Student: The target is Toll-like receptor 4 from Mytilus.

Target sequence: MKGAYGYHRLETEDHYQFDAFVSYADSDRHFPKDEMVDYLEKQKNFRLCIHHRDFIAGFGIAENITNAIHNSRKVVCVLSEDFLKSEWCLYEFNITLIEKTVARQGQDMIIMLRLGRINMKNIPTEIMYILKEDTYIEYPENEEDRGIFWEDLAESLAS

Starting binder: MMSEEELINILANSAKLALKLARSREELEKVVKIFEKMAEKSLKDINPEAYEDFRKFLREALKK

The predicted pose of the binder on its target:
Amino acid sequence: MKGAYGYHRLETEDHYQFDAFVSYADSDRHFPKDEMVDYLEKQKNFRLCIHHRDFIAGFGIAENITNAIHNSRKVVCVLSEDFLKSEWCLYEFNITLIEKTVARQGQDMIIMLRLGRINMKNIPTEIMYILKEDTYIEYPENEEDRGIFWEDLAESLAS
Amino acid sequence: MMSEEELINILANSAKLALKLARSREELEKVVKIFEKMAEKSLKDINPEAYEDFRKFLREALKK
Repeated sequence: MKGAYGYHRLETEDHYQFDAFVSYADSDRHFPKDEMVDYLEKQKNFRLCIHHRDFIAGFGIAENITNAIHNSRKVVCVLSEDFLKSEWCLYEFNITLIEKTVARQGQDMIIMLRLGRINMKNIPTEIMYILKEDTYIEYPENEEDRGIFWEDLAESLAS
Repeated sequence: MMSEEELINILANSAKLALKLARSREELEKVVKIFEKMAEKSLKDINPEAYEDFRKFLREALKK
């Protein structure tokens, strides 16, 4: 029963190299490289694609980004003020929207994670559209709520 | 759901950025191929004229 659906769509179910590509501004790099790797990879055994670790030197940045998104089951956007100012992050978001439309048949593959305070007036229309359709997961300022945050993120990744 | 106009705009804006940021002729050629493939999958069947116009834009950028 479960296999019948799967072998008609091998590319969409079992062939992703990564569970998530993590899109983040360079100034936020310690969050994915340290905290997300420690919890999601080491403790929860997810496979993450992280620019500073996983991009191949010598390949163009656009090629690396396109491949990362295509080969990842989900995309996690680490949304911050610096994310919104980053041409790279906005490019990654646009490529993710194309992938969602073209290859994922409009299915939700985007997880929005809010890191810190964001001026809502600075949010581009395409990102605001996603925020209105889905909730985001907020990284809490207090330590007591961080366990819940990580469980929520892991559940979103697993779904 | 992304409209046809939104898709065309996102493809164009993303291609312009990737072409601007290409650091070598080899990277530029790869960008053109990537975007031709994305446009073929997303736009060719719904708007063949826009697809061909986009391909021409990419090929002109490669000549420079």

Tutor: Every structure and every effect on binding here is a computational prediction, not a measurement.

Student: Does the first step, S14I/L21I, reduce binding to the target?

Tutor: Yes, predicted binding falls sharply. In the starting design, S14 and L21 of the binder's first helix rest against the target's Y91 and W88, respectively. With both changed, the binder cannot be placed reliably, so there are no new contacts to read. This step alone cannot tell us which substitution is responsible.

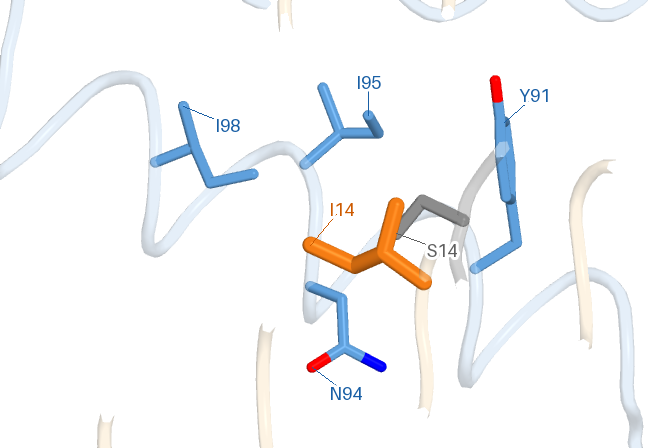
S14I beside the target's Y91, N94, I95 and I98, with the old side chain gray, the new one orange and target residues blue. In every panel, a dashed line is a polar contact in that particular model; the text goes by what most predictions agree on, which may be fewer bonds.

Student: Does S14I by itself sacrifice binding strength?

Tutor: Yes, a great deal of predicted strength is lost, and again no dependable binding arrangement emerges. Serine is small, while isoleucine is bulky and branches close to the backbone. The likely explanation is that there is too little room beside the target's Y91.

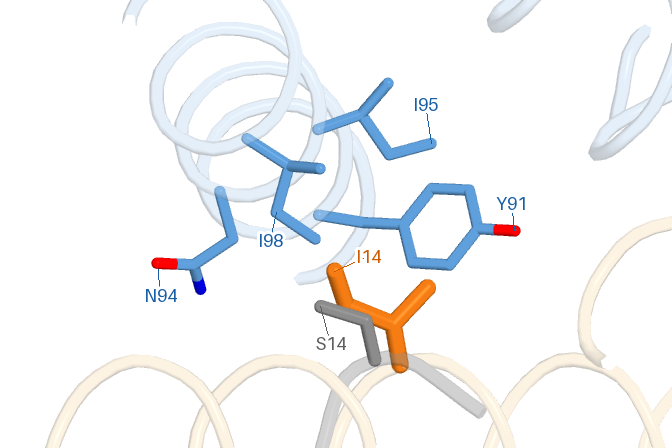
S14I with the target's Y91, N94, I95 and I98.

Student: True or false: compared with the running best, L11I changes binding very little.

Tutor: False; predicted binding improves, and L11I enters the running best. Both side chains lie against the target's I98 from the first helix. Elsewhere, the binder's M38 loses touch with the target's I95, and its K41 with V102. Isoleucine may fit I98 more snugly, but the contacts do not explain the gain.

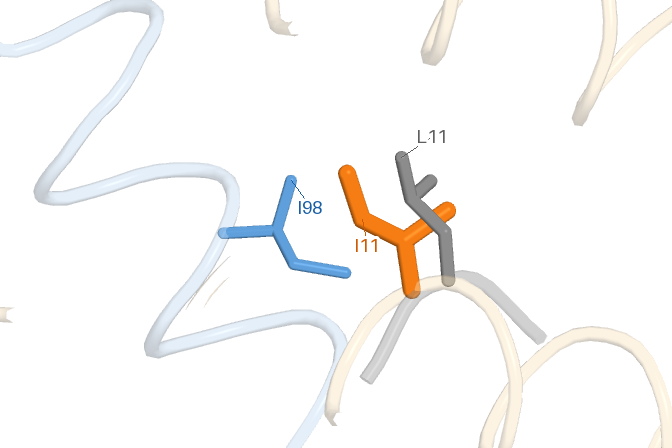
L11I next to the target's I98.

Student: How does L21I/V31L alter the interaction between the binder and the target?

Tutor: The modelled interaction is greatly diminished. Residue 21 extends from the target's W88 to E87 and Y91 as well, and residue 31, in the second helix, goes from grazing the target's A62 to resting on it. The binder's M2 and M38 also gain contacts, but its S14 leaves the target's Y91 and its E27 leaves G60. The pair may shift how the helices sit; either way, added contacts need not mean a better fit.

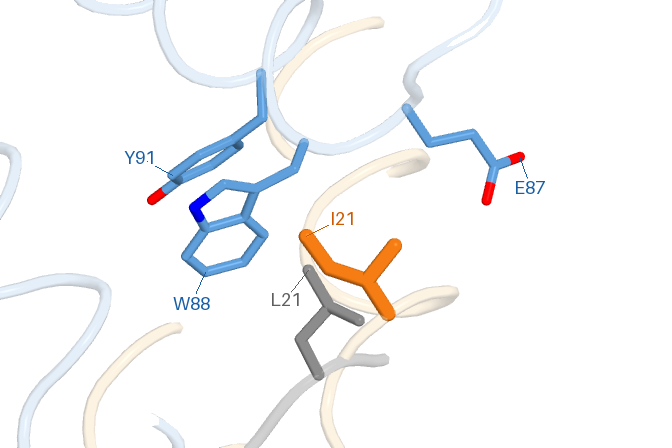
L21I with the target's E87, W88 and Y91.

Student: Is the A22S/S42Y variant worth pursuing for binding?

Tutor: Yes, it is predicted to bind better, and both substitutions join L11I in the running best. Loop residue 22 has no lasting target contact before or after. Residue 42, in the second helix, meets the target's V102 in both forms, and a tyrosine ring could cover that nonpolar side chain more fully, though neither substitution is isolated. The binder's M2 and K20 now lie against the target's T101 and E87, while its E27 loses G60 and its K30 loses a salt bridge to E63.

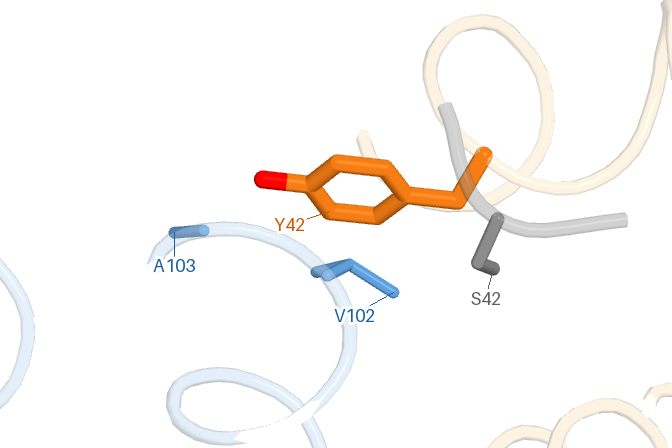
S42Y near the target's V102 and A103.

Student: Does L17V/L21M do anything to binding at all?

Tutor: Yes, it weakens predicted binding considerably. The binder's L17 spans the target's E87, L90 and Y91, whereas the shorter valine reaches only Y91. Methionine at 21 keeps leucine's partners, E87 and W88. The binder's K20 also stops nestling against E87, although its E27 regains the target's G60. Lost reach at 17 is a plausible cause, but the methionine could contribute.

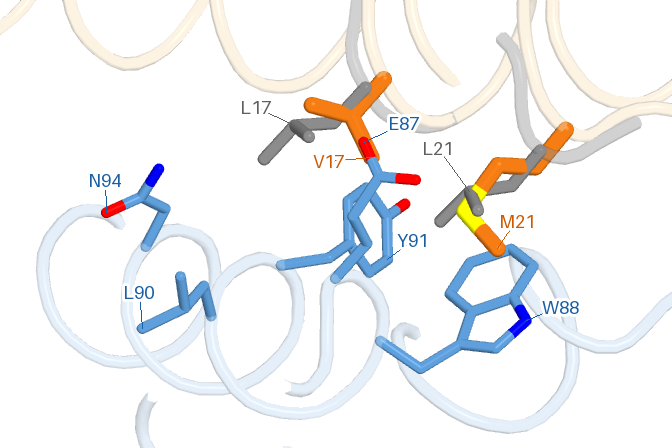
L17V/L21M with the target's E87, W88, L90, Y91 and N94.

Student: Does Y42W reduce binding?

Tutor: Yes, predicted binding is reduced, so tyrosine stays. Tryptophan keeps the contact with the target's V102 and adds A103. That does not account for the decline, though the larger ring may sit less comfortably here.

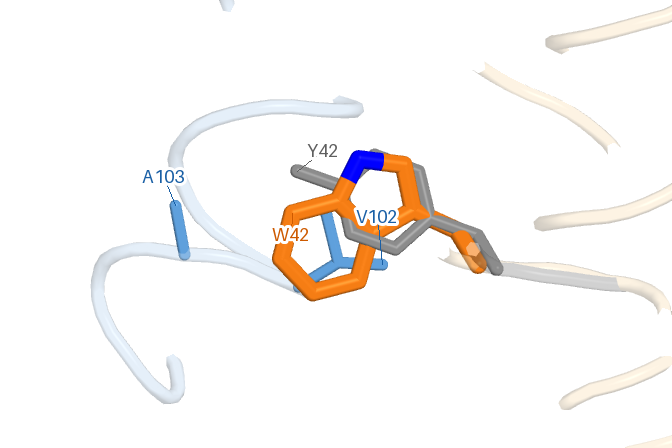
Y42W beside the target's V102 and A103.

Student: Does L7D sacrifice binding strength?

Tutor: Yes, the predicted sacrifice is large. L7, in the binder's first helix, lies across the target's I98 and V102, and with aspartate the binder finds no trustworthy position. A short, charged side chain probably cannot replace leucine on this greasy patch, where it would have to shed water with little compensation.

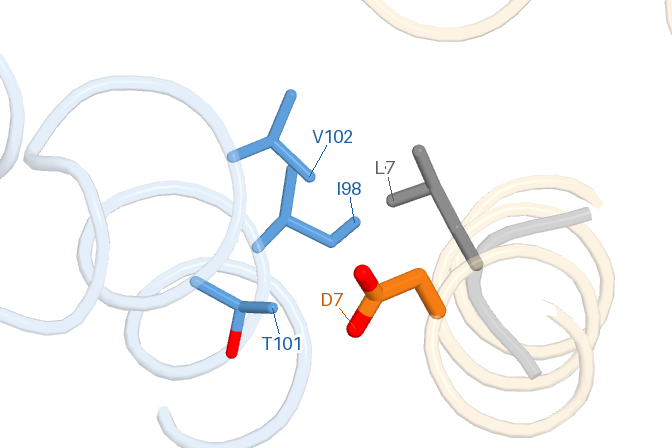
L7D with the target's I98, T101 and V102.

Student: True or false: compared with the running best, M38R changes binding very little.

Tutor: False; predicted binding deteriorates badly. M38 reaches from the binder's second helix to the target's I98. Arginine gives up that contact and only brushes T66 and I95. Both side chains are long and flexible, so the trouble is probably arginine's charged tip in largely nonpolar surroundings.

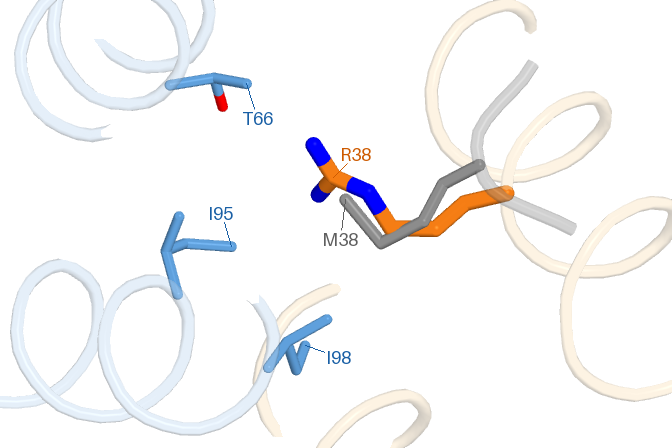
M38R with the target's T66, I95 and I98.

Student: What effect does L21P have on the interaction?

Tutor: The predicted interaction is much diminished. The binder's L21 rests on the target's E87 and W88, while the proline variant has no reliable placement. Proline lacks leucine's reach and cannot donate a backbone hydrogen bond, so it may both uncover W88 and distort the end of the first helix.

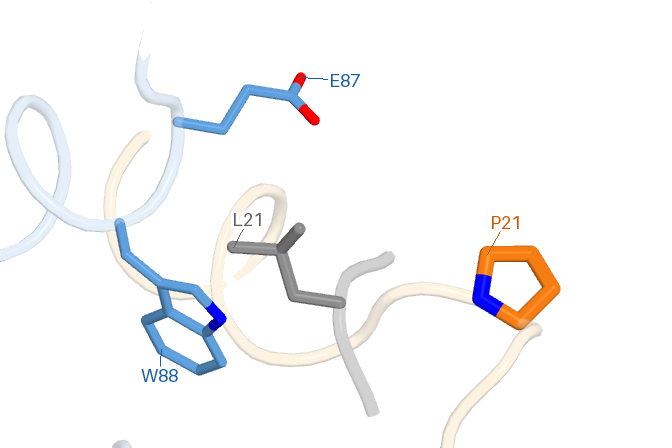
L21P with the target's E87 and W88, the variant laid onto the earlier design's pose.

Student: Is E27A worth pursuing for binding?

Tutor: No, it is expected to bind much worse. E27, early in the binder's second helix, only skims the target's G60 and I61, and alanine makes no consistent contact. Such faint contacts hardly explain so large a loss. Glutamate might matter through its charge or by steadying the start of the helix.

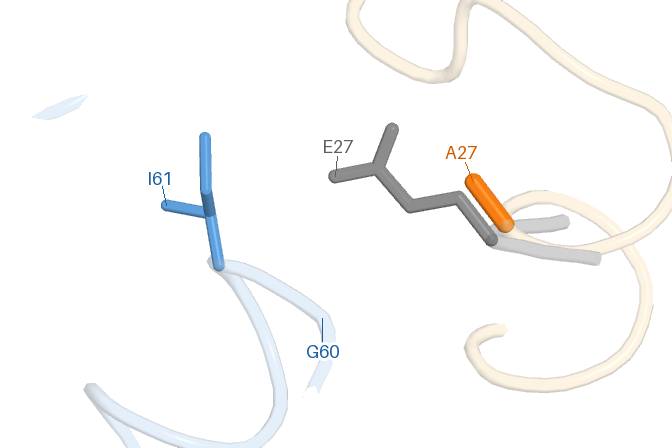
E27A near the target's G60 and I61.

Student: Does S14M do anything to binding?

Tutor: Yes, it severely weakens predicted binding. In place of serine's contact with the target's Y91, the whole arrangement becomes uncertain. Flexible, unbranched methionine fares poorly just as isoleucine does, which suggests that size matters more than branching, although serine's hydroxyl could also play a part.

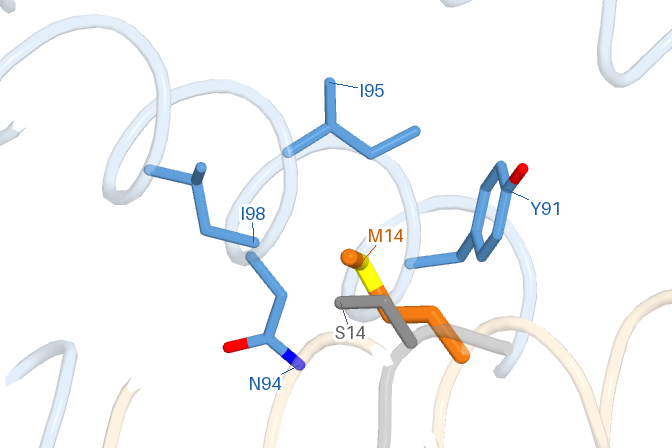
S14M with the target's Y91, N94, I95 and I98.

Student: Does L28K reduce binding to the target?

Tutor: No, it increases predicted binding, and the running best takes on L28K. Neither side chain at this second-helix position keeps in touch with the target. The binder's M1 even loses a backbone hydrogen bond to the target's Y129, and its K20 again lies less closely against E87. The contacts leave the gain unexplained; lysine may suit a water-facing position, or act at a distance through its charge.

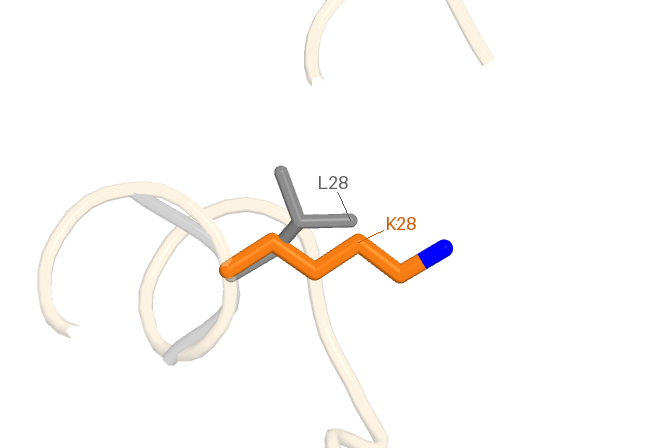
L28K, with no target residue close enough to be drawn.

Student: Does I11L/Y42H sacrifice binding strength?

Tutor: Yes, predicted strength drops steeply. Residue 11 still meets the target's I98, and residue 42 still meets V102. The binder's I10 loses the target's L97, while its E27 and F35 pick up G60 and I95. Undoing the favorable L11I probably costs something, and the smaller, more polar histidine may cover V102 less well, but their shares cannot be separated.

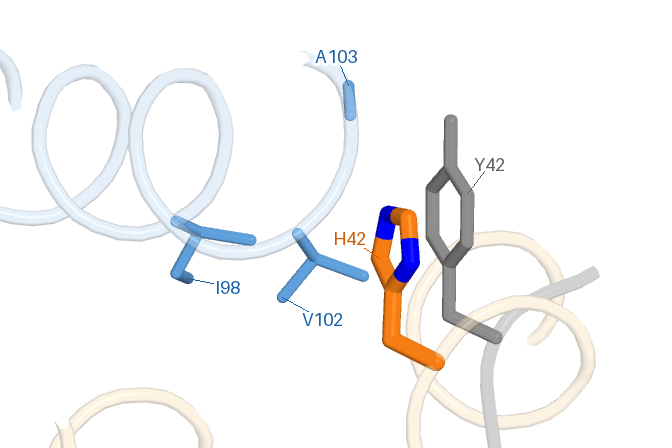
Y42H with the target's I98, V102 and A103.

Student: True or false: compared with the running best, I34E changes binding very little.

Tutor: False; computed binding deteriorates greatly. From the second helix, the binder's I34 lies across the target's A62, E63 and T66. Glutamate keeps only T66, to which it forms a hydrogen bond, and the binder's M1 regains its backbone bond to the target's Y129. These apparently cannot make up for the lost packing, and the new negative charge may be repelled by E63.

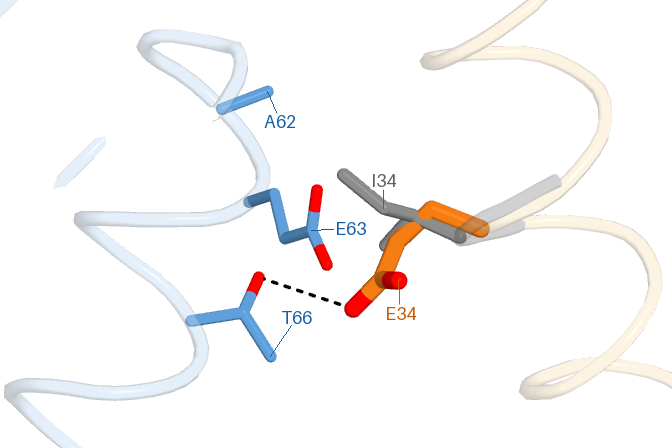
I34E with the target's A62, E63 and T66.

Student: How does L7R alter the interaction?

Tutor: It is predicted to be far weaker. Arginine keeps leucine's contact with the target's V102 but loses I98, even as the binder's Y42 reaches I98 and its F35 reaches I95. Taken with L7D, this suggests that position 7 needs a nonpolar side chain and tolerates neither charge.

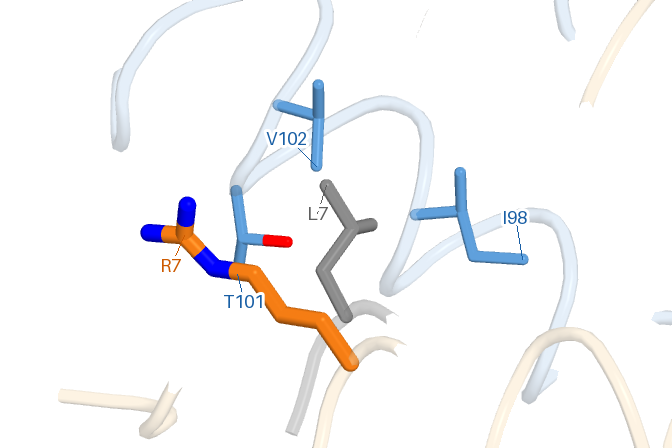
L7R with the target's I98, T101 and V102.

Student: Which design is best overall?

Tutor: The one carrying L11I/A22S/L28K/S42Y. It is predicted to bind far better than the starting design, and its interface is modelled with confidence.

Final binder: MMSEEELINIIANSAKLALKLSRSREEKEKVVKIFEKMAEKYLKDINPEAYEDFRKFLREALKK

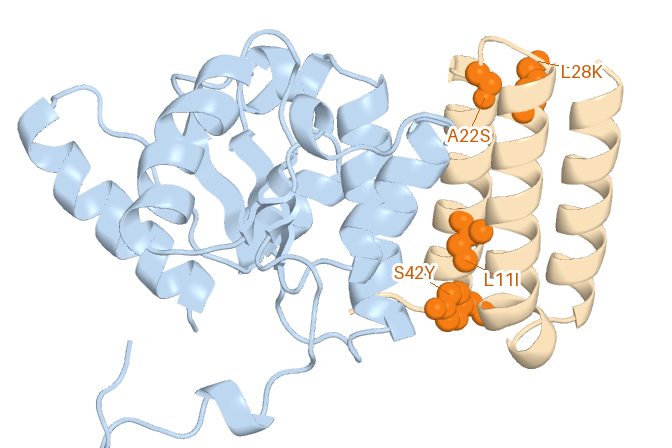
The final complex, with the target pale blue, the binder pale orange and side chains that differ from the start as orange spheres.

Student: What does this target want from a binder?

Tutor: The predictions favor nonpolar cover for its helical surface from E87 to V102. The binder's L7, I10, I11 and M38 gather around the target's I98, with isoleucine preferred to leucine at 11. Its Y42 covers the target's V102, where tyrosine does better than tryptophan. Around the target's Y91 sit the binder's S14, L17, A18 and F35, and position 14 seems to need a small side chain.

Leucine remains the choice at binder positions 17 and 21, which between them also cover the target's E87, W88 and L90, though only proline at 21 is tried alone. The binder's I34 supplies a nonpolar surface for the target's A62, E63 and T66.

Charged residues are favored at the edges or away from the contact: the binder's K20 forms a salt bridge with the target's E87, its K30 hydrogen-bonds to the backbone of G58, and E27 and K28 are preferred for reasons the contacts do not reveal. The predictions argue against charge at binder positions 7, 34 and 38, bulk at 14, proline at 21 and trimming 27 to alanine.